The target is the 3-hydroxyacyl-[acyl-carrier-protein] dehydratase FabZ from Planctomycetota.

Target sequence: MRWFWIDRFTEFVSGSHATAVKGVSLAEDHLHDHFLGYPIMPNSLCCEGMAQAGGLLISEHYGFGELVVLAKLSKAKFTGRVRPGETLTYKVTADWIRNDSAQVSGVATVGDRPHGEVQILFARMGEEMAQQMGARLFRPTDLRHWLNLVGVFEVGVKQDGTRLKREDYPLDEVAVT

Starting design, a 63-residue minibinder: GFENYIFLQFKYFSEYFYELFYESELRRRLNGGDDDDQEIEINEKSDRLFERSFKRFIEEVKQ

The predicted pose of the binder on its target:
């Protein structure tokens, strides 16, 4: 499935924060789906982009071998509009990370212009919930592909400044029990 | 069969976000393109929307 609402990371600091960008193109079908003649970036999809950037930040903290799910959107505030031809910048910050959950704040801007703020709670699904659902929700190689597309290992660092290395994560396994 | 959608949850949560924002987005369109602020109310209605989206996500995973 191709559901990408961030184009790439420009900064990724494990356990702390990340910055991603999303170009807005008039060719995107969803700009036209609900409000004919109203081609602006929906704020709901800005939330999606920040949720994807934040979800990847938290998933990396837990080692990229675990399910991270959105548990709550606790704040969403937006101002102005974003039009085709503009680029959104999403800065996501881990407000806190616990063993089973994390809160992320996201800030969206276009250049120097503020656009939006969100707060999102993420949770780990755990093996018991995954077994109740009867399925694995991802293949490691699919996550590897997405991480390569958005550049996590091109820019990613630990807080001590050392680079994140793809081989340190279980991203080449064909089957994960 | 089983489908391995790494971010299937984000698809269903984007629908939740869309429904949550719907009335505010419609009002912005009807105001002729003025730049309006948008603040989303987190309440029992928004919680019910989240629960429905999460249930649909779970049902699709079980297919």
């Amino acid at each position: 499935m191709r559901w990408f609402w961030i184009d790439r990371f420009t900064e990724f600091v494990s356990g702390s924060h990340a910055t991603a960008v999303k170009g807005v193109s008039l060719a995107e079908d969803h700009l036209h789906d609900h409000f004919l003649g109203y081609p602006i970036m929906p704020n709901s999809l800005c939330c999606e982009g920040m949720a994807q950037a934040g979800g990847l930040l938290i998933s990396e903290h837990y080692g990229f071998g675990e399910l991270v799910v959105l548990a709550k959107l606790s704040k969403a505030k937006f101002t102005g509009r974003v039009r085709p031809g503009e680029t959104l910048t999403y800065k996501v910050t881990a407000d806190w990370i616990r063993n089973d959950s994390a809160q992320v704040s996201g800030v969206a801007t276009v250049g120097d212009r503020p656009h939006g703020e969100v707060q999102i709670l993420f949770a780990r699904m755990g093996e018991e919930m995954a077994q109740q659902m009867g399925a694995r929700l991802f293949r490691p190689t699919d996550l590897r592909h997405w991480l390569n597309l958005v550049g996590v290992f091109e820019v990613g660092v630990k807080q001590d400044g050392t680079r994140l290395k793809r081989e340190d994560y279980p991203l080449d396994e064909v089957a994960v029990t | 069969g089983f489908e391995n959608y790494i971010f299937l949850q984000f698809k269903y949560f984007s629908e939740y976000f869309y429904e949550l924002f719907y009335e505010s987005e419609l009002r912005r369109r009807l105001n002729g393109g003025d730049d309006d602020d948008q603040e989303i109310e987190i309440n029992e209605k928004s919680d019910r929307l989240f629960e429905r989206s999460f249930k649909r996500f779970i049902e699709e995973v079980k297919q």

Every structure here, and every gain, loss or tie in binding, is computed rather than measured.

## Round 1

What verdict would you give N4L with Q38M for binding the target? Unfavourable; predicted binding goes down. The binder's N4 only grazes the target, but its loop residue Q38 hydrogen-bonds to target N43 and pairs backbones with target F78. Methionine is poorly suited to that side-chain bond, though the variant has no reliable pose to confirm this explanation.

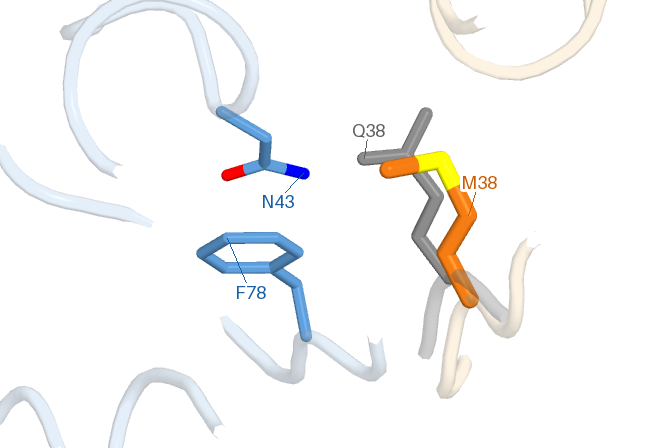
Q38M beside target N43 and F78, with the old side chain gray, the new one orange and target residues blue. Only one of the repeated predictions is pictured each time, with dashes for its possible hydrogen bonds; some don't hold up in repeat predictions, and the text doesn't count them.

## Round 2

Pick the right word for the predicted binding of N4I with K62L: stronger or weaker? Weaker. N4 lies near target L137 and D142, and K62, in the binder's second helix, rests on target M133. With both made hydrophobic, no dependable pose emerges, and the cause remains unclear.

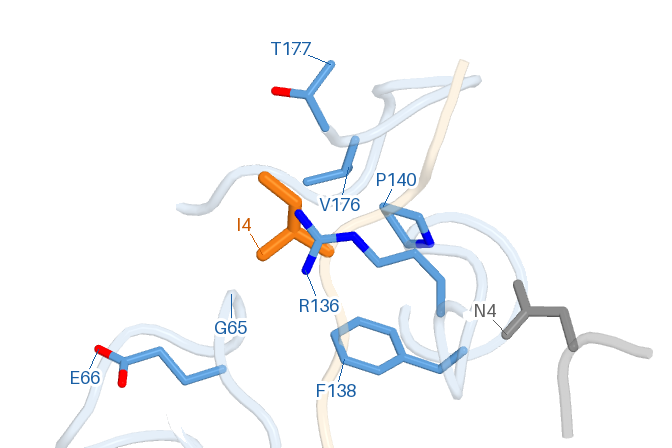
N4I, overlaid on the earlier design's pose, near target E66, R136 and F138.

## Round 3

Do F7Q and Q9L sacrifice binding strength? No, predicted strength improves, and this variant becomes the current lead. Both sit in the binder's first helix. L9 gives up a hydrogen bond to target V68's backbone but packs against target L67 as well as V69, a greasy patch that plausibly suits leucine. Position 7 stays peripheral, while binder Y12 gains a hydrogen bond to target L70's backbone.

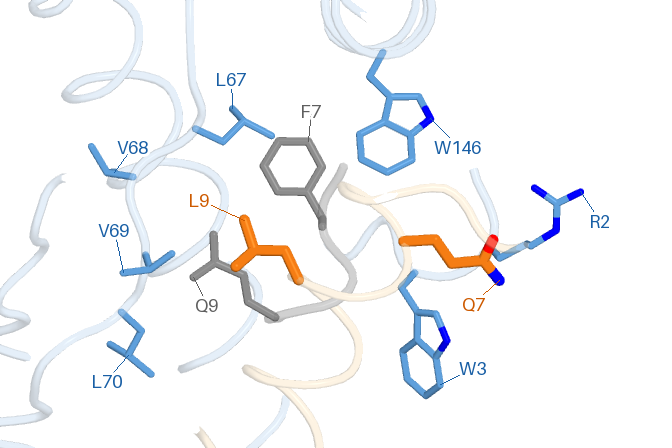
Q9L and F7Q with target W3, L67, V68 and V69.

## Round 4

Does the variant with I6F and L20W show enhanced affinity over the current lead? No, predicted affinity is greatly diminished, and the pose is uncertain. In the first helix, I6 nestles among target L67, F138, L143 and W146, while L20 touches target L73. Either larger ring may overcrowd its site.

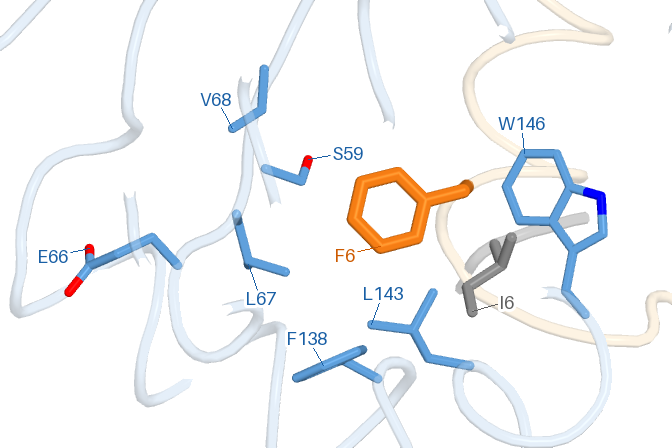
I6F among target L67, F138, L143 and W146.

## Round 5

True or false: Q38N with F57L makes a weaker binder. True, it is predicted to be weaker. The shorter N38 keeps the backbone pairing with target F78 but loses the bond to target N43. In the second helix, L57 hardly reaches target M133, which phenylalanine covered. Both shortenings may contribute.

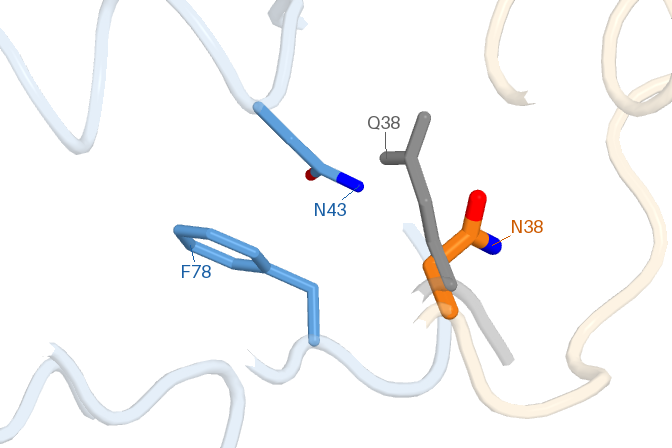
Q38N with target N43 and F78.

## Round 6

Is the interaction likely to be reinforced by E3L, Q38I and I42N? No, the prediction has it undermined. I38 cannot hydrogen-bond through its side chain to target N43. In the same loop, N42 trades packing on target L73 and S74 for a hydrogen bond to target K72, while L3 merely brushes the target's N-terminus. The recurring loss at N43 is a reasonable suspect.

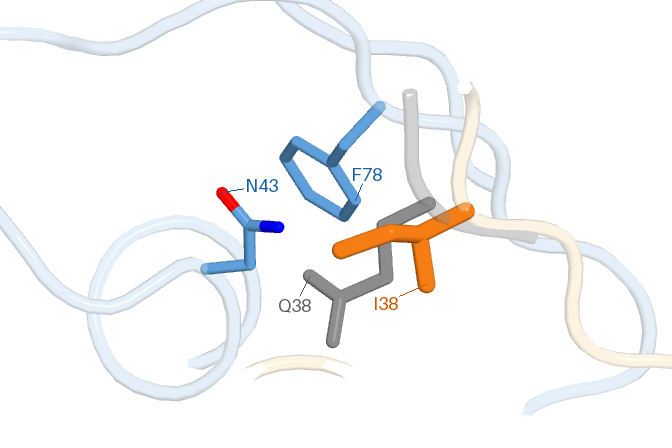
Q38I with target N43 and F78.

## Round 7

How would you judge Q7L with E39Y? Unfavourably; predicted binding falls. L7 adds packing against target W3, F4 and W146, but loop residue Y39 replaces a salt bridge to target K77 with a hydrogen bond. The lost charge pairing may outweigh the added hydrophobic contact.

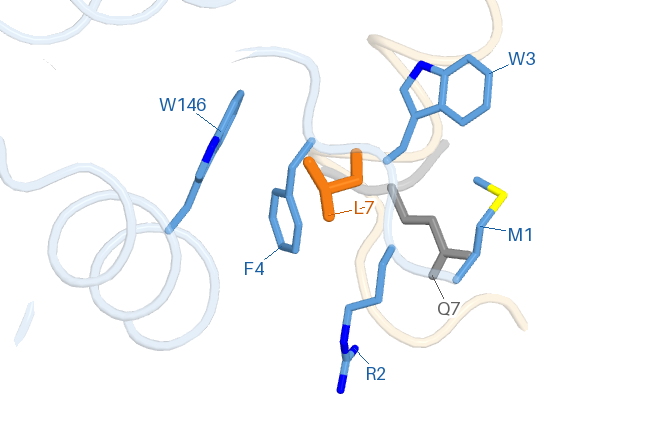
Q7L near target W3, F4 and W146.

## Round 8

With F2Y, D36N and K62I, is predicted binding stronger or weaker? Weaker. Y2 reaches target M1, and I62 exchanges packing on target Q132 for a backbone hydrogen bond to target R136. Loop residue N36 finds target N43 but forfeits aspartate's salt bridge to target R81. That loss, or the disappearance of binder Y12's hydrogen bond, could explain the decline.

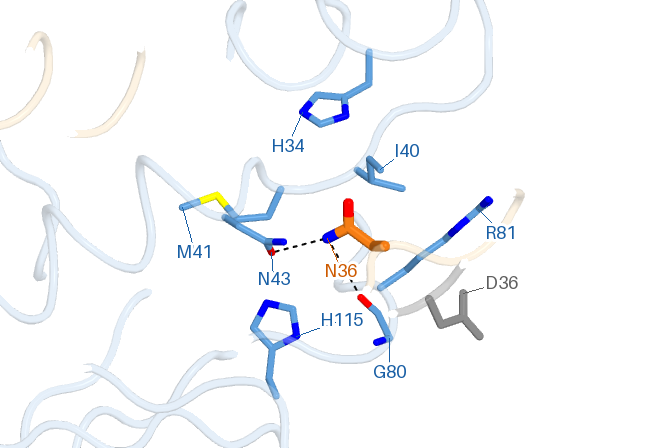
D36N near target N43, G80 and R81.

## Round 9

Do F10D, D36E and I40T cost binding strength? Yes, a great deal in the prediction, which yields no trustworthy pose. F10, in the first helix, lies against target W3, Q52 and W146, an aromatic setting likely to disfavour a charge. The loop edits may also disturb D36's salt bridge to target R81 and I40's packing on target A76.

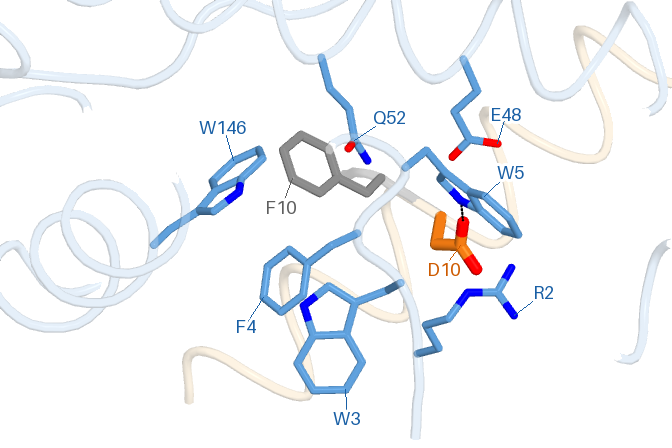
F10D with target W3, Q52 and W146.

## Round 10

Do G33Q and F50W enhance affinity over the current lead? No, predicted affinity is comparable, and neither edit is kept. Loop residue Q33 makes no lasting contact. In the second helix, W50 hydrogen-bonds to the backbone of target L70 and A71 but stops packing on L70, perhaps an even trade.

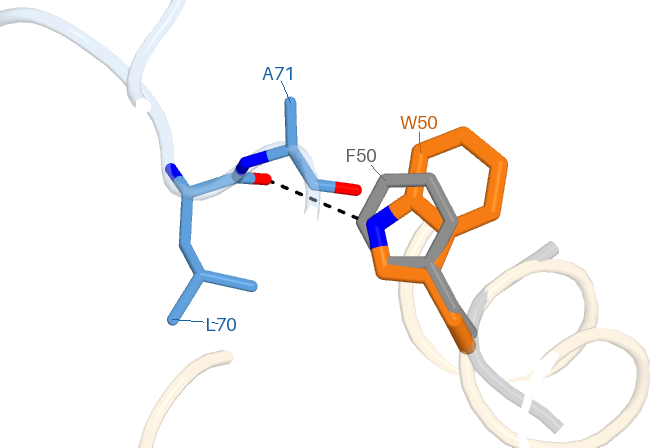
F50W beside target L70 and A71.

## Round 11

True or false: Y16I with F17W weakens binding. True, according to the prediction. In the first helix, I16 loses tyrosine's contacts with target L70 and L73. W17 gains a hydrogen bond to target E48 but no longer touches target A51. Binder I6 also loses part of its packing, suggesting that the helix sits less well.

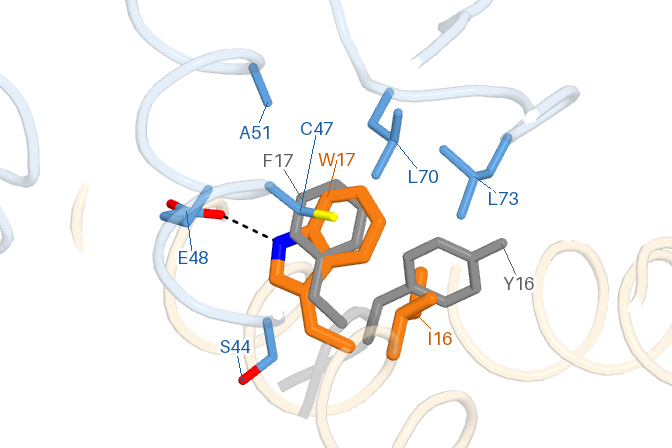
F17W and Y16I with target E48, A51, L70 and L73.

## Round 12

Are Q38E, I42K and F50L likely to reinforce the interaction? No, it is predicted to be badly undermined, with no convincing pose. Charges replace the binder residues that bond to target N43 and pack on target L73 and S74, while a smaller side chain replaces the ring against target L70 and A71. Any of these could be responsible.

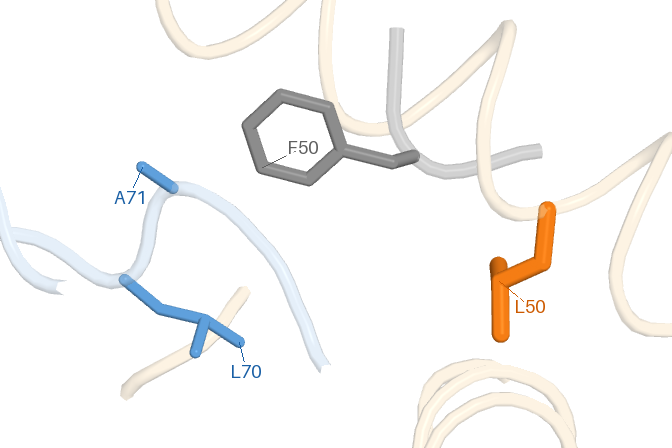
F50L, overlaid on the earlier design's pose, beside target L70 and A71.

## Round 13

What is your verdict on I6K with F13L? Very unfavourable; predicted binding drops sharply and the pose is unresolved. Lysine would bring a charge into I6's largely hydrophobic pocket, a plausible cause. Further along the helix, F13L removes a ring that contacts target E48, A51, V69, L70 and F122.

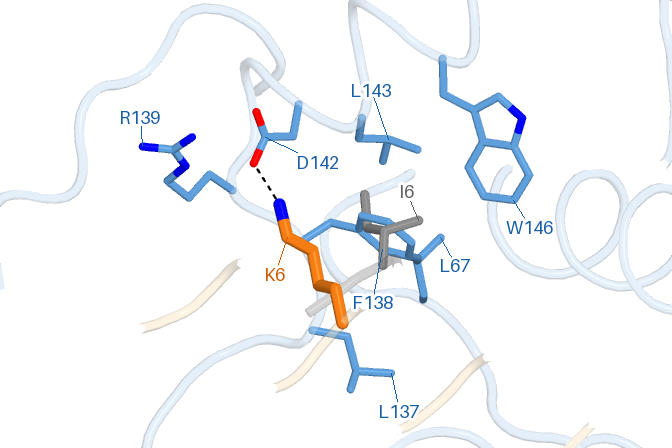
I6K among target L67, F138, L143 and W146.

## Round 14

Stronger or weaker: which fits S14I, Y18K and D34Y? Stronger, in the prediction, and all three enter the current lead. In the first helix, I14 packs against target W5, L45 and E48, where serine touched W3 and made a backbone bond to E48. Position 18 remains marginal. Loop residue Y34 settles against target F35 and Y38, which aspartate did not reach. Added hydrophobic contact at both sites probably helps, even though binder D36 loses its salt bridge.

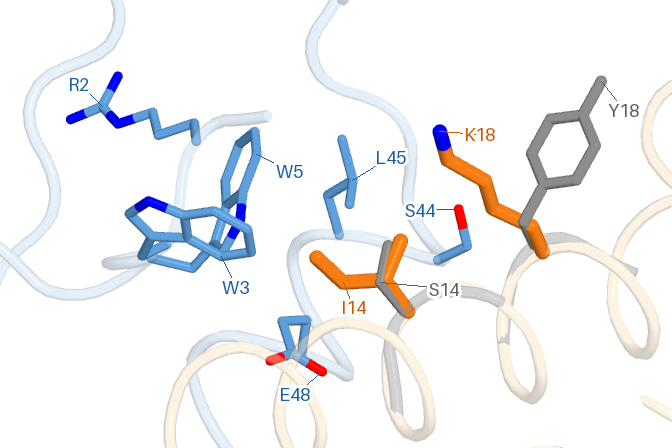
S14I and Y18K near target W5, S44, L45 and E48.

## Round 15

Do Q7V, F13Y and E25W sacrifice binding strength? Yes, predicted strength falls steeply, and no firm pose remains. In the current lead, Q7 touches target W3 and E25 hydrogen-bonds to target H34. Losing that bond, or forcing a hydroxyl into F13's site by target A51 and V69, might explain it.

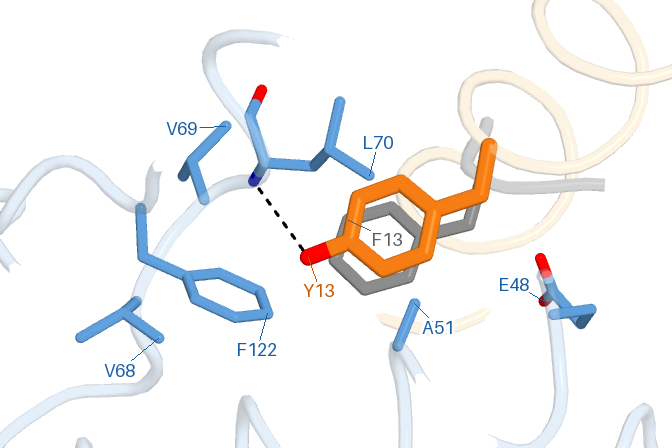
F13Y with target E48, A51, V69 and L70.

## Round 16

Does the variant with E3L and F13T have higher affinity than the current lead? Yes, predicted affinity is enhanced, and both edits carry forward. L3 touches target W3, as glutamate did. T13 gives up the ring's packing on target A51 and V69 but keeps L70 and hydrogen-bonds to target E48. A small hydroxyl side chain may meet that carboxylate more comfortably than bulky tyrosine could, though neither edit is tested alone.

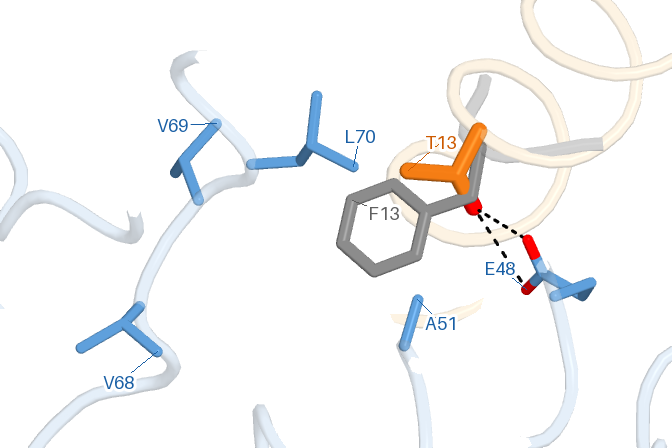
F13T with target E48, A51, V69 and L70.

## Round 17

True or false: I14S, Y34D and D35S together weaken binding. True, and the predicted loss is large. S14 leaves target W5 and scarcely meets E48, D34 abandons target F35 and Y38, and S35 loses the salt bridge to target R81. Binder D36 takes over that bridge, so the missing packing at positions 14 and 34 looks the likelier cause.

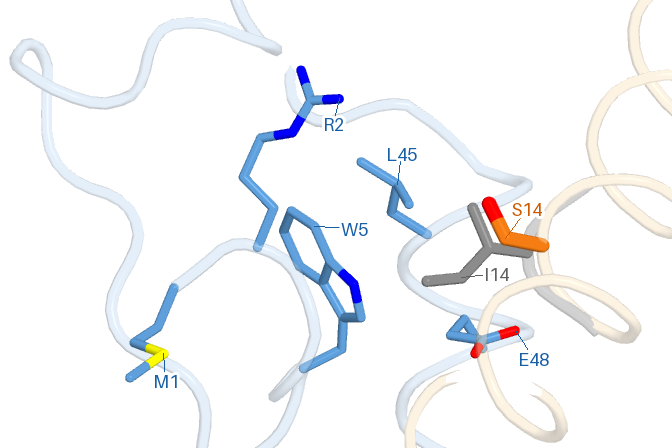
I14S near target W5, L45 and E48.

## Round 18

Is the interaction likely to be reinforced by G1S and F2N? No, it is predicted to stay much as it is, and the current lead stands. Neither N-terminal binder position holds a steady contact before or after, which fits the lack of effect.

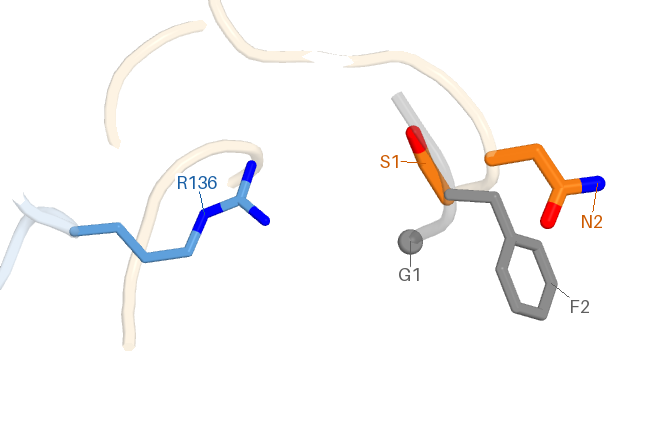
G1S and F2N with target R136.

## What the predictions favor

The best design is the one from round 16, carrying E3L, F7Q, Q9L, F13T, S14I, Y18K and D34Y. It is predicted to bind far better than the start, with a confidently modelled interface.

Final sequence: GFLNYIQLLFKYTIEYFKELFYESELRRRLNGGYDDDQEIEINEKSDRLFERSFKRFIEEVKQ

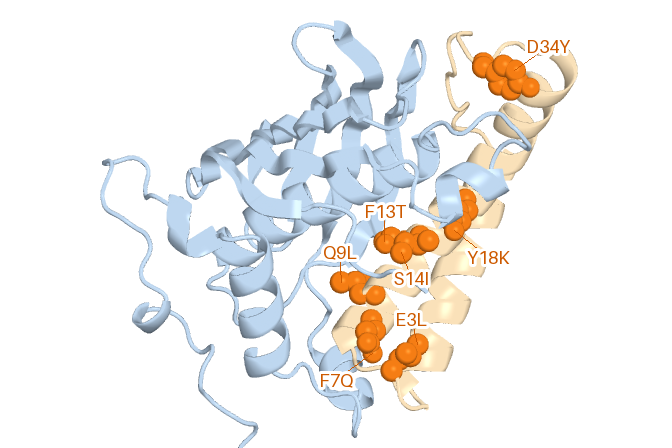
The final complex, with the target pale blue, the binder pale orange and side chains that differ from the start as orange spheres.

Because edits come in groups, preferences at single positions are inferences. The predictions favor a largely hydrophobic face on the binder's first helix. I6 fills the pocket of target L67, F138, L143 and W146, L9 covers target L67 and V69, F10 meets target W3 and W146, and I14 reaches target W5. F17 and F21 lie along target S44 and C47. Polar groups fit where they have partners: Y12 with target L70's backbone, T13 with target E48 and E25 with target H34.

In the binder's loop, the favored pattern is an aromatic residue at 34 against target F35 and Y38, an acid near target R81, and glutamine at 38 to reach target N43. Q38 and I40 also pair backbones with target F78 and A76. On the second helix, an aromatic residue at 50 suits target L70 and A71.

The predictions argue against charges at binder positions 6 and 10, larger rings at 6 and 17, replacing Q38, and shrinking I14 and Y34 to small polar residues.